# Edit by Edit: A Computed Minibinder Against a Bacterial DUF1801 Domain-Containing Protein

The target is a DUF1801 domain-containing protein from bacteria, and the binder is a small helical protein of 78 residues.

Target sequence: MASKGSKSSRRSTAPQPKTKPSPSDVHDIIYFQRHKDDDPAMPAPGRAELLSWPDSVRAKVFAVAAAVAGAPPNRFSGGGYWEAMHGNMTGWYEIRLDGPGREHFRLFCQLDYDALDKDGAPVGKPYLVIIDGRRKAFRTTLAESEYAKIRALGIEYRNRNKPRSAI

Starting binder sequence: SEDEEFKELLEVFKESLERGDMSEFLKKLRKVDPEVFFEFLVSSEFYDALKKAYPGATAEQIMFAMFALIRAYREGRR

The predicted pose of the binder on its target:
Amino acid sequence: MASKGSKSSRRSTAPQPKTKPSPSDVHDIIYFQRHKDDDPAMPAPGRAELLSWPDSVRAKVFAVAAAVAGAPPNRFSGGGYWEAMHGNMTGWYEIRLDGPGREHFRLFCQLDYDALDKDGAPVGKPYLVIIDGRRKAFRTTLAESEYAKIRALGIEYRNRNKPRSAI
Amino acid sequence: SEDEEFKELLEVFKESLERGDMSEFLKKLRKVDPEVFFEFLVSSEFYDALKKAYPGATAEQIMFAMFALIRAYREGRR
């Protein structure tokens, strides 16, 4: 028996998917994971930092990340929790929280509209990529060398067929 | 007010967790202003309520619950 889907007529070839996902699409959240040729342990530095943070801070970071990803990011307006970075960090975003012990917590993220799967094929959905994180005392700034380390990890993400792990 | 809306959402959430039935919470959730919903998600009160109800919940399970709530919120407001 031929089953009849009620789907409106599909073109005879696979439809052209969007070449890039829209910035208006809900984003998936992923962790960057280092390639084994860069670090044999294949750590996810942002995940490792986040897991080291106090539970209450970690829960709030998850809430911010989820809210931003779902808004989506270009419509999110939760002042101070999610900020576009400037200068040498242009194109980066950070999730910003305070926690117990007079500390600031910063999670460094990128938005990826060109995500590839393990075989190099387009994923077709936008990612909010957690790259790295830092905690620091109130009223301090991170040294430029720390920002350089974060940027280097972003370069690894972009260059290594975009390695990642699921949240 | 937004404070009252937040408090009402939290109360319904806590009651729903105790009952094991999210129906009333989801109905209330659909009507909440987006700013109040965001404040709810980032609040210590939400986190504490979840941990009280599910003390063994992992950070990953809490995150998936938050994703589910965001999806339900957006779908209920279409």

Nothing here was measured in a laboratory: the structures are predictions, and each effect was called from a structure prediction model's own score for the interface.

## 1. Met63Ile

The first edit, Met63Ile, swapped one hydrophobic side chain for another in helix 5 of the binder. The variant was less likely to bind, by the model, so the starting design remained the working design. Neither version was placed on the target with any confidence, which leaves no trustworthy contacts to compare. The contacts therefore cannot explain the drop. All that can be said is that isoleucine, which branches close to the backbone, was a poorer choice here than the flexible methionine.

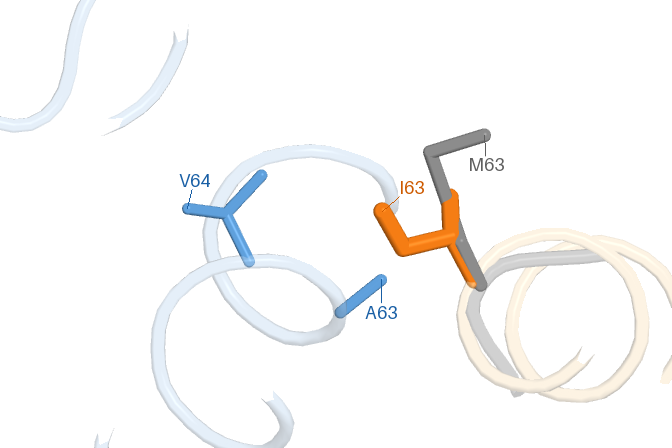
Close-up of Met63Ile, with the old side chain in gray, the new one in orange and the target's residues, Ala63 and Val64, in blue; the old binder is laid onto the new pose. Throughout, dashed lines are the polar contacts of just the one model drawn; only those that persist from model to model count as bonds in the text.

## 2. Ile70Val

Ile70Val trimmed a single methylene from a side chain further along helix 5. The modelled interaction got stronger, and this variant became the working design. Before the edit there was no reliable placement to read. Afterwards the binder settled into a confident one, with Val70 resting against the target's Ala66 and Ala67. Those are small, nonpolar residues on a target helix, and a compact nonpolar side chain probably suits them.

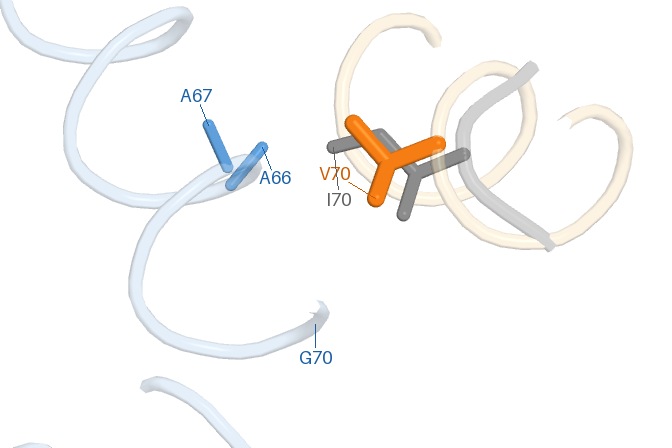
Close-up of Ile70Val, with the target's Ala66, Ala67 and Gly70.

## 3. Tyr47Ala/Val70Phe

This variant joined two edits: Tyr47Ala in helix 4, which removed an aromatic ring, and Val70Phe in helix 5, which added one. Computed binding went down by a large margin, and the working design stayed as it was. In that design, Tyr47 lay against the target's Asp55, Ser56 and Ala59, while Val70 touched Ala66 and Ala67. With both edits in place, the model no longer gave a dependable pose. Losing the broad contact of Tyr47 and crowding the alanines with a bulky ring could each have contributed, but the two effects cannot be separated.

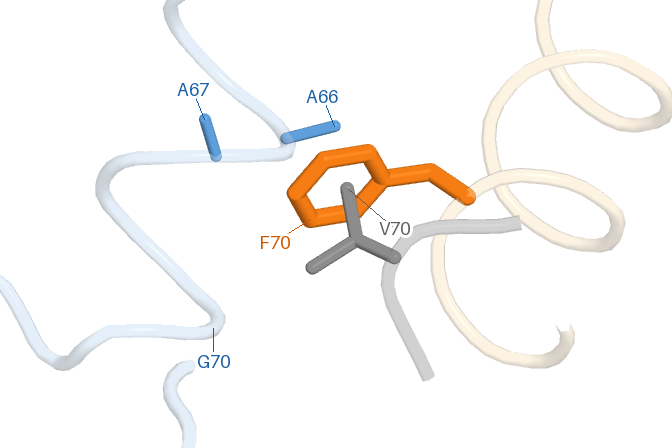
Close-up of Val70Phe, with the target's Ala66, Ala67 and Gly70.

## 4. Met63Glu

Met63Glu put a negative charge where helix 5 had carried a nonpolar side chain. The variant was far more likely to bind, by the model, and it became the working design. Met63 had touched the target's Tyr31 and Phe62. Glu63 kept the contact with Phe62 and formed a hydrogen bond to Tyr31. Elsewhere, the binder's Ser44 gained a hydrogen bond to the target's Lys60, although Phe67 lost its contact with Val26 and Arg74 its hydrogen bond to the backbone of Gly70. A likely reason for the gain is that glutamate can answer a polar partner that methionine could only touch.

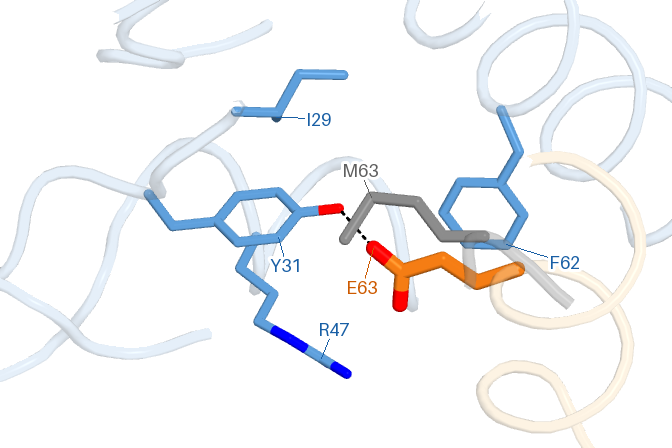
Close-up of Met63Glu, with the target's Ile29, Tyr31, Arg47 and Phe62.

## 5. Glu35Arg/Glu39Arg/Ala59Asn

Three edits came together: Glu35Arg and Glu39Arg, both reversing a charge in helix 3, and Ala59Asn at the start of helix 5. Predicted binding fell sharply, and the working design was kept. Neither residue 35 nor residue 39 had a steady contact with the target before or after. Ala59 had rested against the target's Arg58; Asn59 turned to Asp55 instead, with a hydrogen bond. Nearby, the binder's Glu60 lost its salt bridge with the target's Arg47, and Met66 lost its contact with Phe62. The new hydrogen bond evidently did not make up for the rest, but no single edit can be blamed.

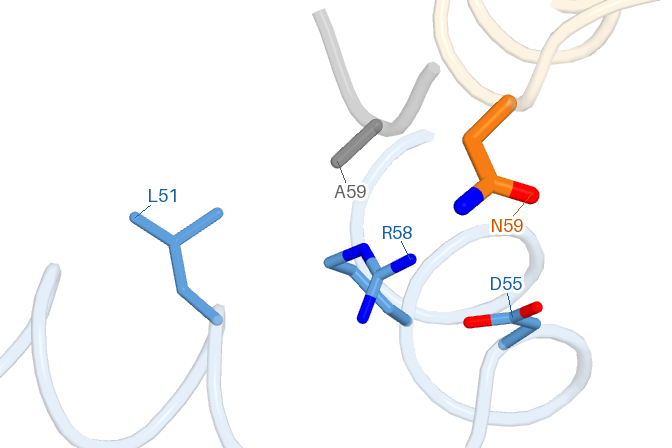
Close-up of Ala59Asn, with the target's Leu51, Asp55 and Arg58.

## 6. Phe38Val/Ser44Asp

Phe38Val shrank an aromatic side chain in helix 3, and Ser44Asp introduced a negative charge in helix 4. Computed binding went up, and the pair was carried forward. Phe38 had spread across the target's Val64, Ala67, Phe76, Gly78 and Tyr81, whereas Val38 kept only Phe76 and Tyr81. At residue 44, a hydrogen bond to Lys60 became a salt bridge, a natural match of opposite charges. Glu39 also picked up a hydrogen bond to Tyr81. The charge pairing may have outweighed the lost aromatic contact, though the variant does not show which edit helped.

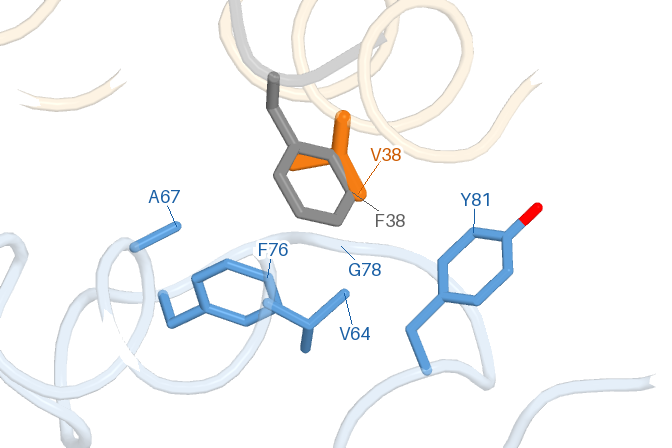
Close-up of Phe38Val, with the target's Val64, Ala67, Phe76, Gly78 and Tyr81.

## 7. Val38Phe/Leu41Val/Tyr47Arg

Here Val38Phe restored the original aromatic residue in helix 3, Leu41Val shortened a neighbor in the same helix, and Tyr47Arg replaced an aromatic residue in helix 4 with a positively charged one. The modelled interaction became much weaker, so the edits were dropped. The working design had Val38 against the target's Phe76 and Tyr81, Leu41 against Ala63, and Tyr47 against Ser56. None of these contacts could be read in the variant, whose placement was unreliable. With three changes at once, the cause remains open.

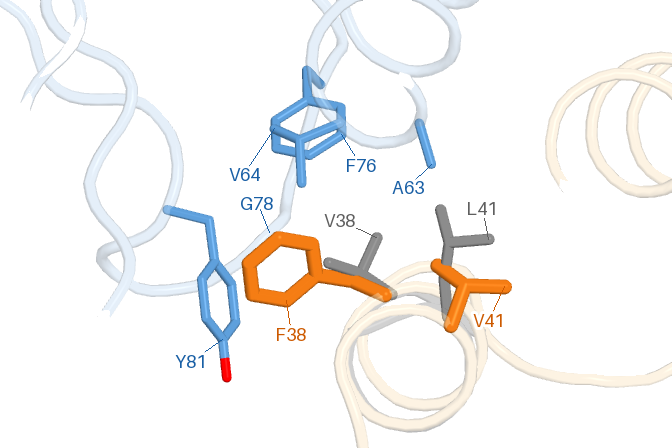
Close-up of Val38Phe and Leu41Val, with the target's Ala63, Val64, Phe76, Gly78 and Tyr81; the variant is laid onto the earlier design's pose.

## 8. Val38Leu/Tyr47Arg

Val38Leu made the helix 3 side chain slightly larger, and Tyr47Arg again placed a positive charge in helix 4. By the model, this variant was far less likely to bind, and the working design did not change. Once more the contacts of Val38 with Phe76 and Tyr81, and of Tyr47 with Ser56, gave way to a pose too uncertain to interpret. Arginine gives up the aromatic ring of Tyr47 and brings a charge, which may be costly here, but the leucine edit could share the blame.

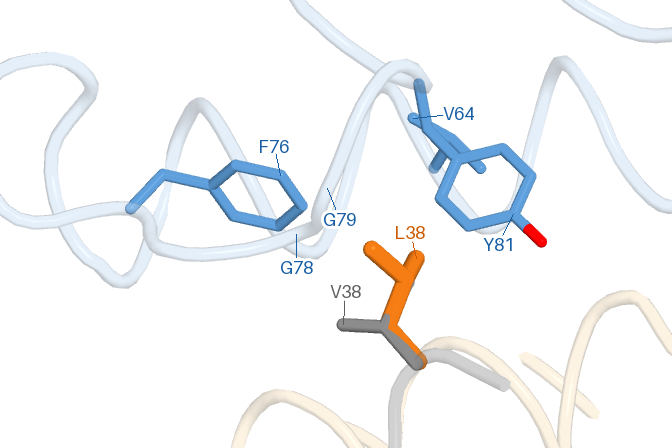
Close-up of Val38Leu, with the target's Val64, Phe76, Gly78, Gly79 and Tyr81; the variant is laid onto the earlier design's pose.

## 9. Glu39Gln/Glu63Thr/Met66Tyr

Glu39Gln in helix 3 and Glu63Thr in helix 5 each removed a negative charge, while Met66Tyr, also in helix 5, brought in an aromatic ring. Predicted binding went down, and the working design held its place. Glu39 had made a hydrogen bond to the target's Tyr81, but Gln39 had no steady contact. Glu63, by now in a salt bridge with Arg58, became a threonine that touched only Phe62. Tyr66 met the same residues as Met66 had: Ala59, Lys60 and Ala63. The lost charge pairing with Arg58 is a plausible part of the decline, not a proven one.

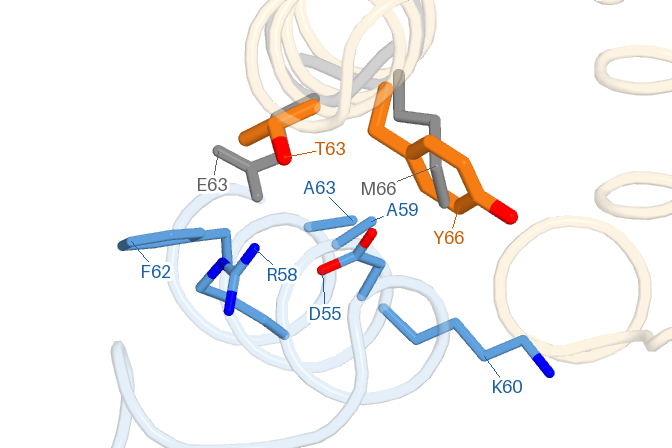
Close-up of Met66Tyr and Glu63Thr, with the target's Asp55, Arg58, Ala59, Lys60, Phe62 and Ala63.

## 10. Glu63Val

Glu63Val was made alone, replacing the charged side chain in helix 5 with a nonpolar one. Computed binding dropped by a wide margin, and the edit was not kept. Glu63 had held a salt bridge with the target's Arg58 and touched Ala59 and Phe62; Val63 touched only Asp55. Contacts also disappeared at Val42 and Val70. Because nothing else was edited, the fall can be assigned to this position. The simplest inference is that valine cannot offer Arg58 the opposite charge.

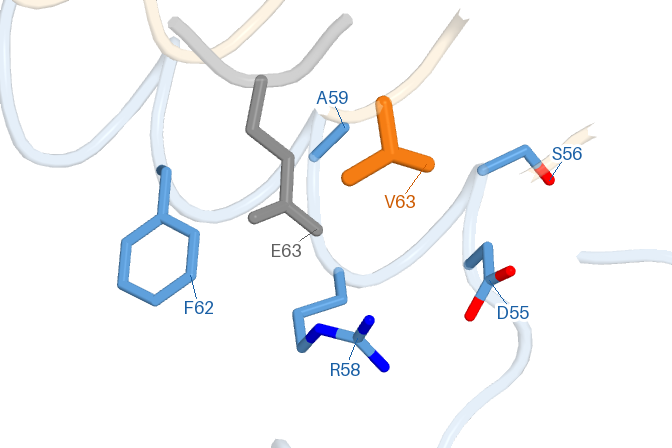
Close-up of Glu63Val, with the target's Asp55, Ser56, Arg58, Ala59 and Phe62.

## 11. Glu35Arg/Thr58Ser

Glu35Arg reversed a charge in helix 3, and Thr58Ser made a small change in the loop before helix 5. The variant was more likely to bind, by the model, and became the working design. Glu35 had only grazed the target's Ser77, while Arg35 lay firmly against it. Residue 58 had no steady contact either way, and Tyr47 gained one with Ala59. The longer arginine side chain may simply reach the target better, although the serine edit was not tested apart from it.

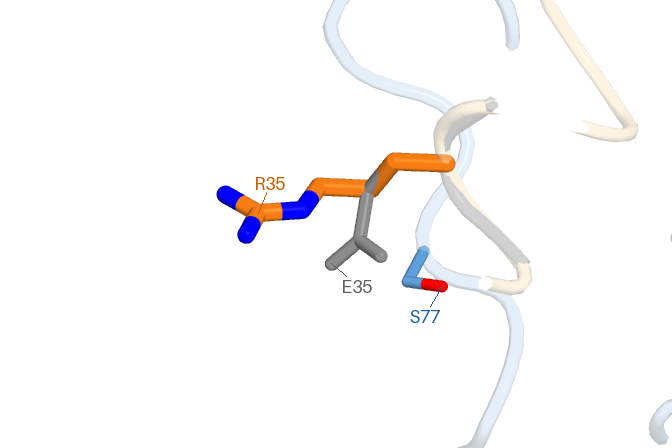
Close-up of Glu35Arg, with the target's Ser77.

## 12. Tyr47Asn/Glu63Lys

Tyr47Asn exchanged an aromatic side chain in helix 4 for a small polar one, and Glu63Lys reversed the charge in helix 5. The modelled interaction weakened greatly, leaving the working design in place. Tyr47 had rested against the target's Ser56 and Ala59, but Asn47 had no steady contact. Lys63 exchanged the salt bridge with Arg58 for one with Asp55, which left it close to Arg58, a residue of like charge. The whole binder also shifted on the target. Repulsion from Arg58 may have contributed, alongside the loss of the tyrosine.

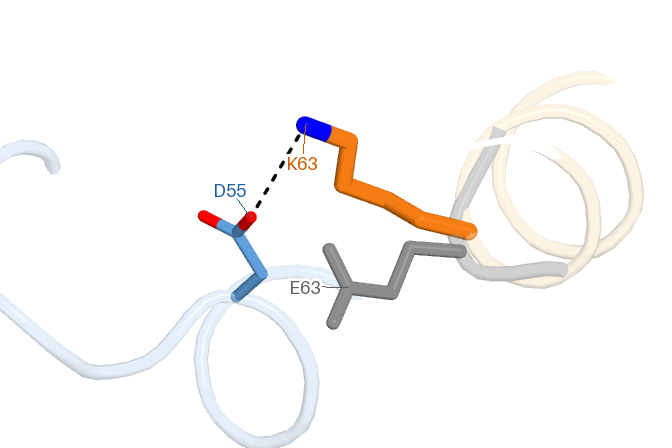
Close-up of Glu63Lys, with the target's Asp55; the old binder is laid onto the new pose.

## 13. Leu41Val

Leu41Val, here on its own, shortened a nonpolar side chain in helix 3. Predicted binding fell steeply, and the working design was retained. Val41 still touched the target's Ala63, just as Leu41 had. Other contacts were lost, however: Val38 with Gly78, Tyr47 with Ala59, and Met66 with Lys60. The smaller valine may fill this spot less well, but the surviving contact does not explain so large a fall.

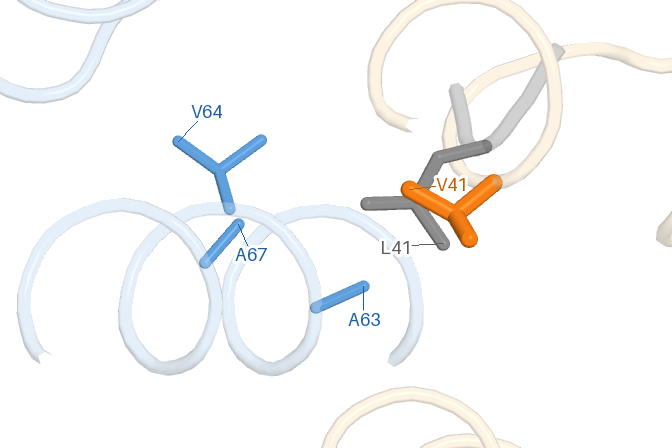
Close-up of Leu41Val, with the target's Ala63, Val64 and Ala67.

## 14. Val38His/Leu41Val

Val38His placed a polar ring in helix 3, accompanied by the same Leu41Val edit. By the model, binding became much less likely, and neither edit was adopted. Val38 had touched the target's Phe76, Gly78 and Tyr81; His38 kept only Phe76. Val41 made no more than marginal contact with Ala63. New contacts from Phe37 to Ala67 and from Phe67 to Ile29 did not rescue the prediction. Since Leu41Val was harmful alone, the share owed to histidine is unknown.

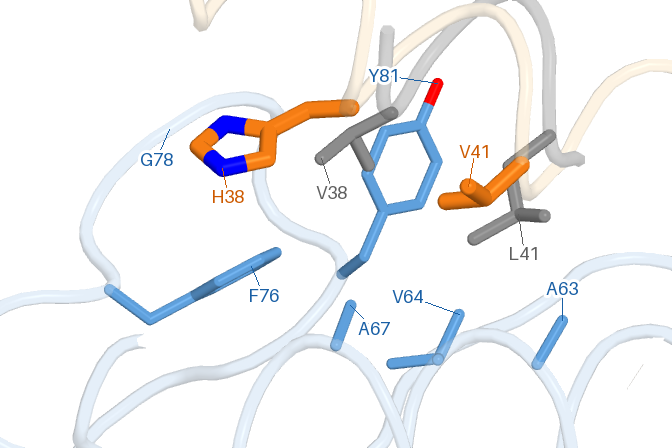
Close-up of Val38His and Leu41Val, with the target's Ala63, Val64, Ala67, Phe76, Gly78 and Tyr81.

## 15. Glu39Arg/Val42Ala/Phe67Leu

Glu39Arg reversed a charge in helix 3, Val42Ala trimmed a side chain in the same helix, and Phe67Leu replaced an aromatic residue in helix 5. Computed binding rose, and all three edits entered the working design. Arg39 stayed against the target's Tyr81 without the hydrogen bond that Glu39 had made. Ala42 also kept Tyr81 but lost Leu97, along with the hydrogen bond from its backbone to Lys60. Leu67 moved from Ala66 to Phe62. Pro34 and Arg35 now met Phe76, and Phe37 met Ala67. These added contacts may account for the gain, but the edits cannot be ranked.

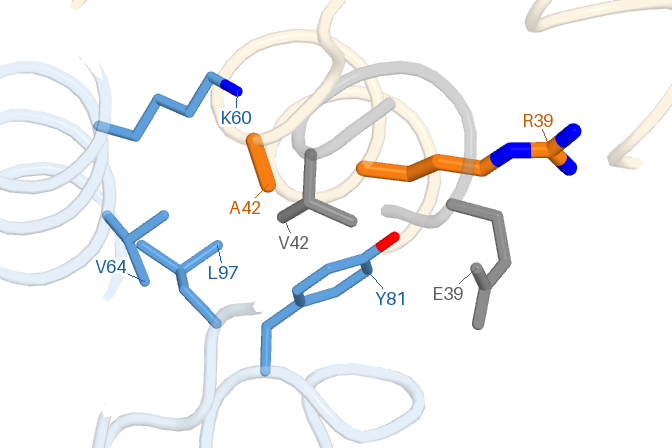
Close-up of Val42Ala and Glu39Arg, with the target's Lys60, Val64, Tyr81 and Leu97.

## 16. Arg39Tyr/Ala42Arg

Arg39Tyr put an aromatic ring in helix 3, and Ala42Arg put a long, charged side chain in place of a tiny one. The variant was far less likely to bind, by the model, so the working design carried on unchanged. Tyr39 lost the steady contact with the target's Tyr81, while Arg42 kept its own. Pro34, Arg35 and Phe37 lost the contacts they had recently gained. Arginine's bulk at residue 42 may have disturbed the fit of helix 3, but the tyrosine could also be responsible.

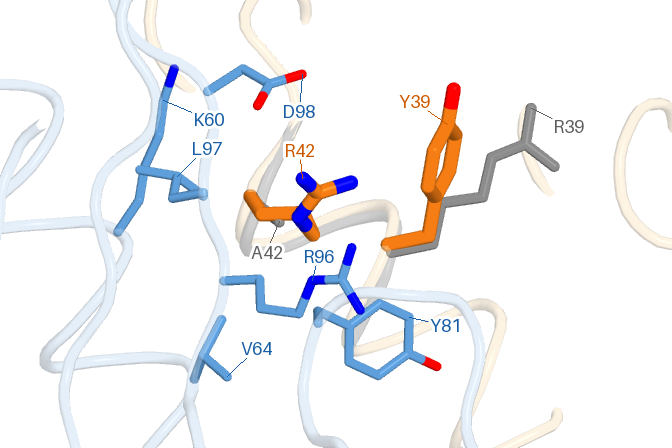
Close-up of Ala42Arg and Arg39Tyr, with the target's Lys60, Val64, Tyr81, Arg96, Leu97 and Asp98.

## 17. Arg39Ile/Leu67Ile

Arg39Ile removed a charge from helix 3, and Leu67Ile rearranged a nonpolar side chain in helix 5. Computed binding was essentially unchanged, and the working design was left alone. Ile39 kept the contact with the target's Tyr81 and added Gly79, while Ile67 still met Phe62. Similar contacts fit the level result. Apparently the charge of Arg39 is not essential, unless one edit masked the other.

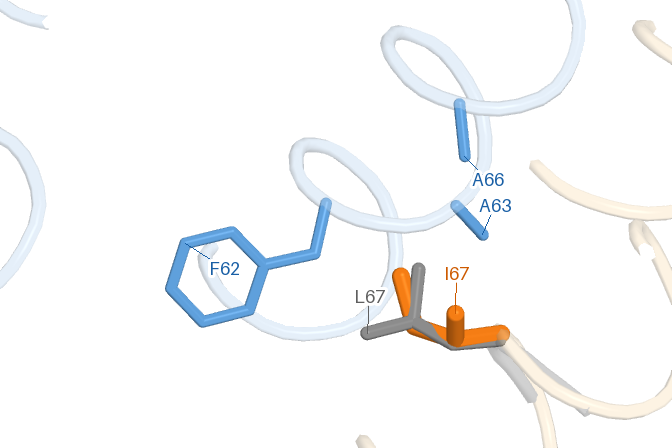
Close-up of Leu67Ile, with the target's Phe62, Ala63 and Ala66.

## 18. Val38Asp/Ala42Asp

Val38Asp and Ala42Asp placed two negative charges one turn apart in helix 3. The modelled interaction became far weaker, and the edits were not carried forward. Val38 had touched the target's Val64, Phe76 and Tyr81, and Ala42 had touched Tyr81. Neither aspartate could be placed reliably. Charged groups are poorly suited to such a largely nonpolar surface, which probably explains some of the loss, but the edits were not separated.

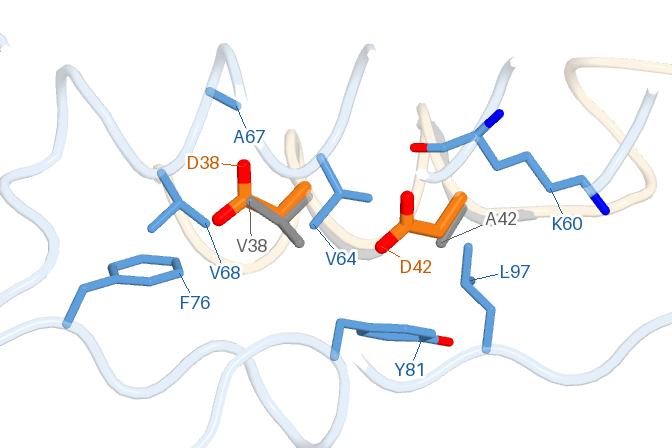
Close-up of Val38Asp and Ala42Asp, with the target's Lys60, Val64, Ala67, Val68, Phe76, Tyr81 and Leu97; the variant is laid onto the earlier design's pose.

## The best design

The best design overall was the Glu39Arg/Val42Ala/Phe67Leu variant, which also carried the edits kept before it. By the model, it was far more likely to bind than the starting design, and its predicted pose was confident.

Final binder sequence: SEDEEFKELLEVFKESLERGDMSEFLKKLRKVDPRVFVRFLASDEFYDALKKAYPGASAEQIEFAMLALVRAYREGRR

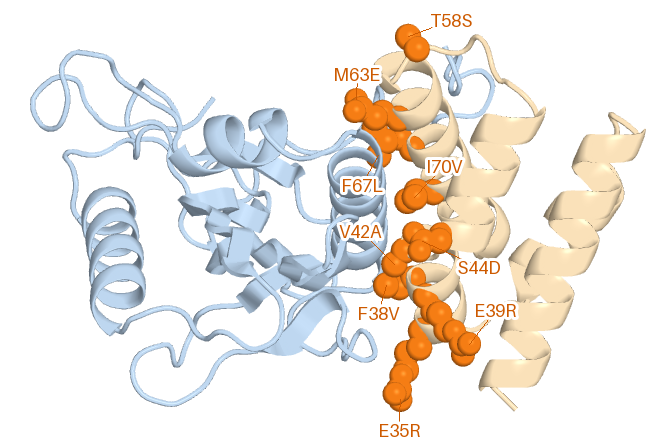
The whole final complex, with the target in pale blue, the binder in pale orange, and the side chains that differ from the start as orange spheres.

## What this target wants from a binder

The predictions favor a binder that lays helices 3 and 5 across the target's nonpolar surface and adds a few well-placed charges. The clearest lesson is at residue 63, where glutamate did best: it can pair with the target's Arg58, and valine alone cost a great deal. Leucine at 41 also has direct support, since valine alone was much worse.

Residue 70 favors a compact nonpolar side chain beside Ala66 and Ala67. Valine beat isoleucine there, while phenylalanine failed only in company with another edit. At residue 38, valine against Phe76 and Tyr81 was the best choice seen, but phenylalanine, leucine, histidine and aspartate were each tried alongside other edits. Tyrosine at 47 looks worth keeping, because alanine, arginine and asparagine all accompanied large losses, though never alone. Aspartate at 44 suits Lys60 on grounds of charge, with the same caution.

Some positions seem more forgiving. Residue 39 accepted arginine or isoleucine near Tyr81, and residue 67 accepted leucine or isoleucine near Phe62. Alanine at 42 was kept, whereas arginine and aspartate there came with large losses. What the predictions advise against is removing or reversing the charge at 63, shortening Leu41, and, more tentatively, putting charges at 38 or 42 or giving up the ring at 47.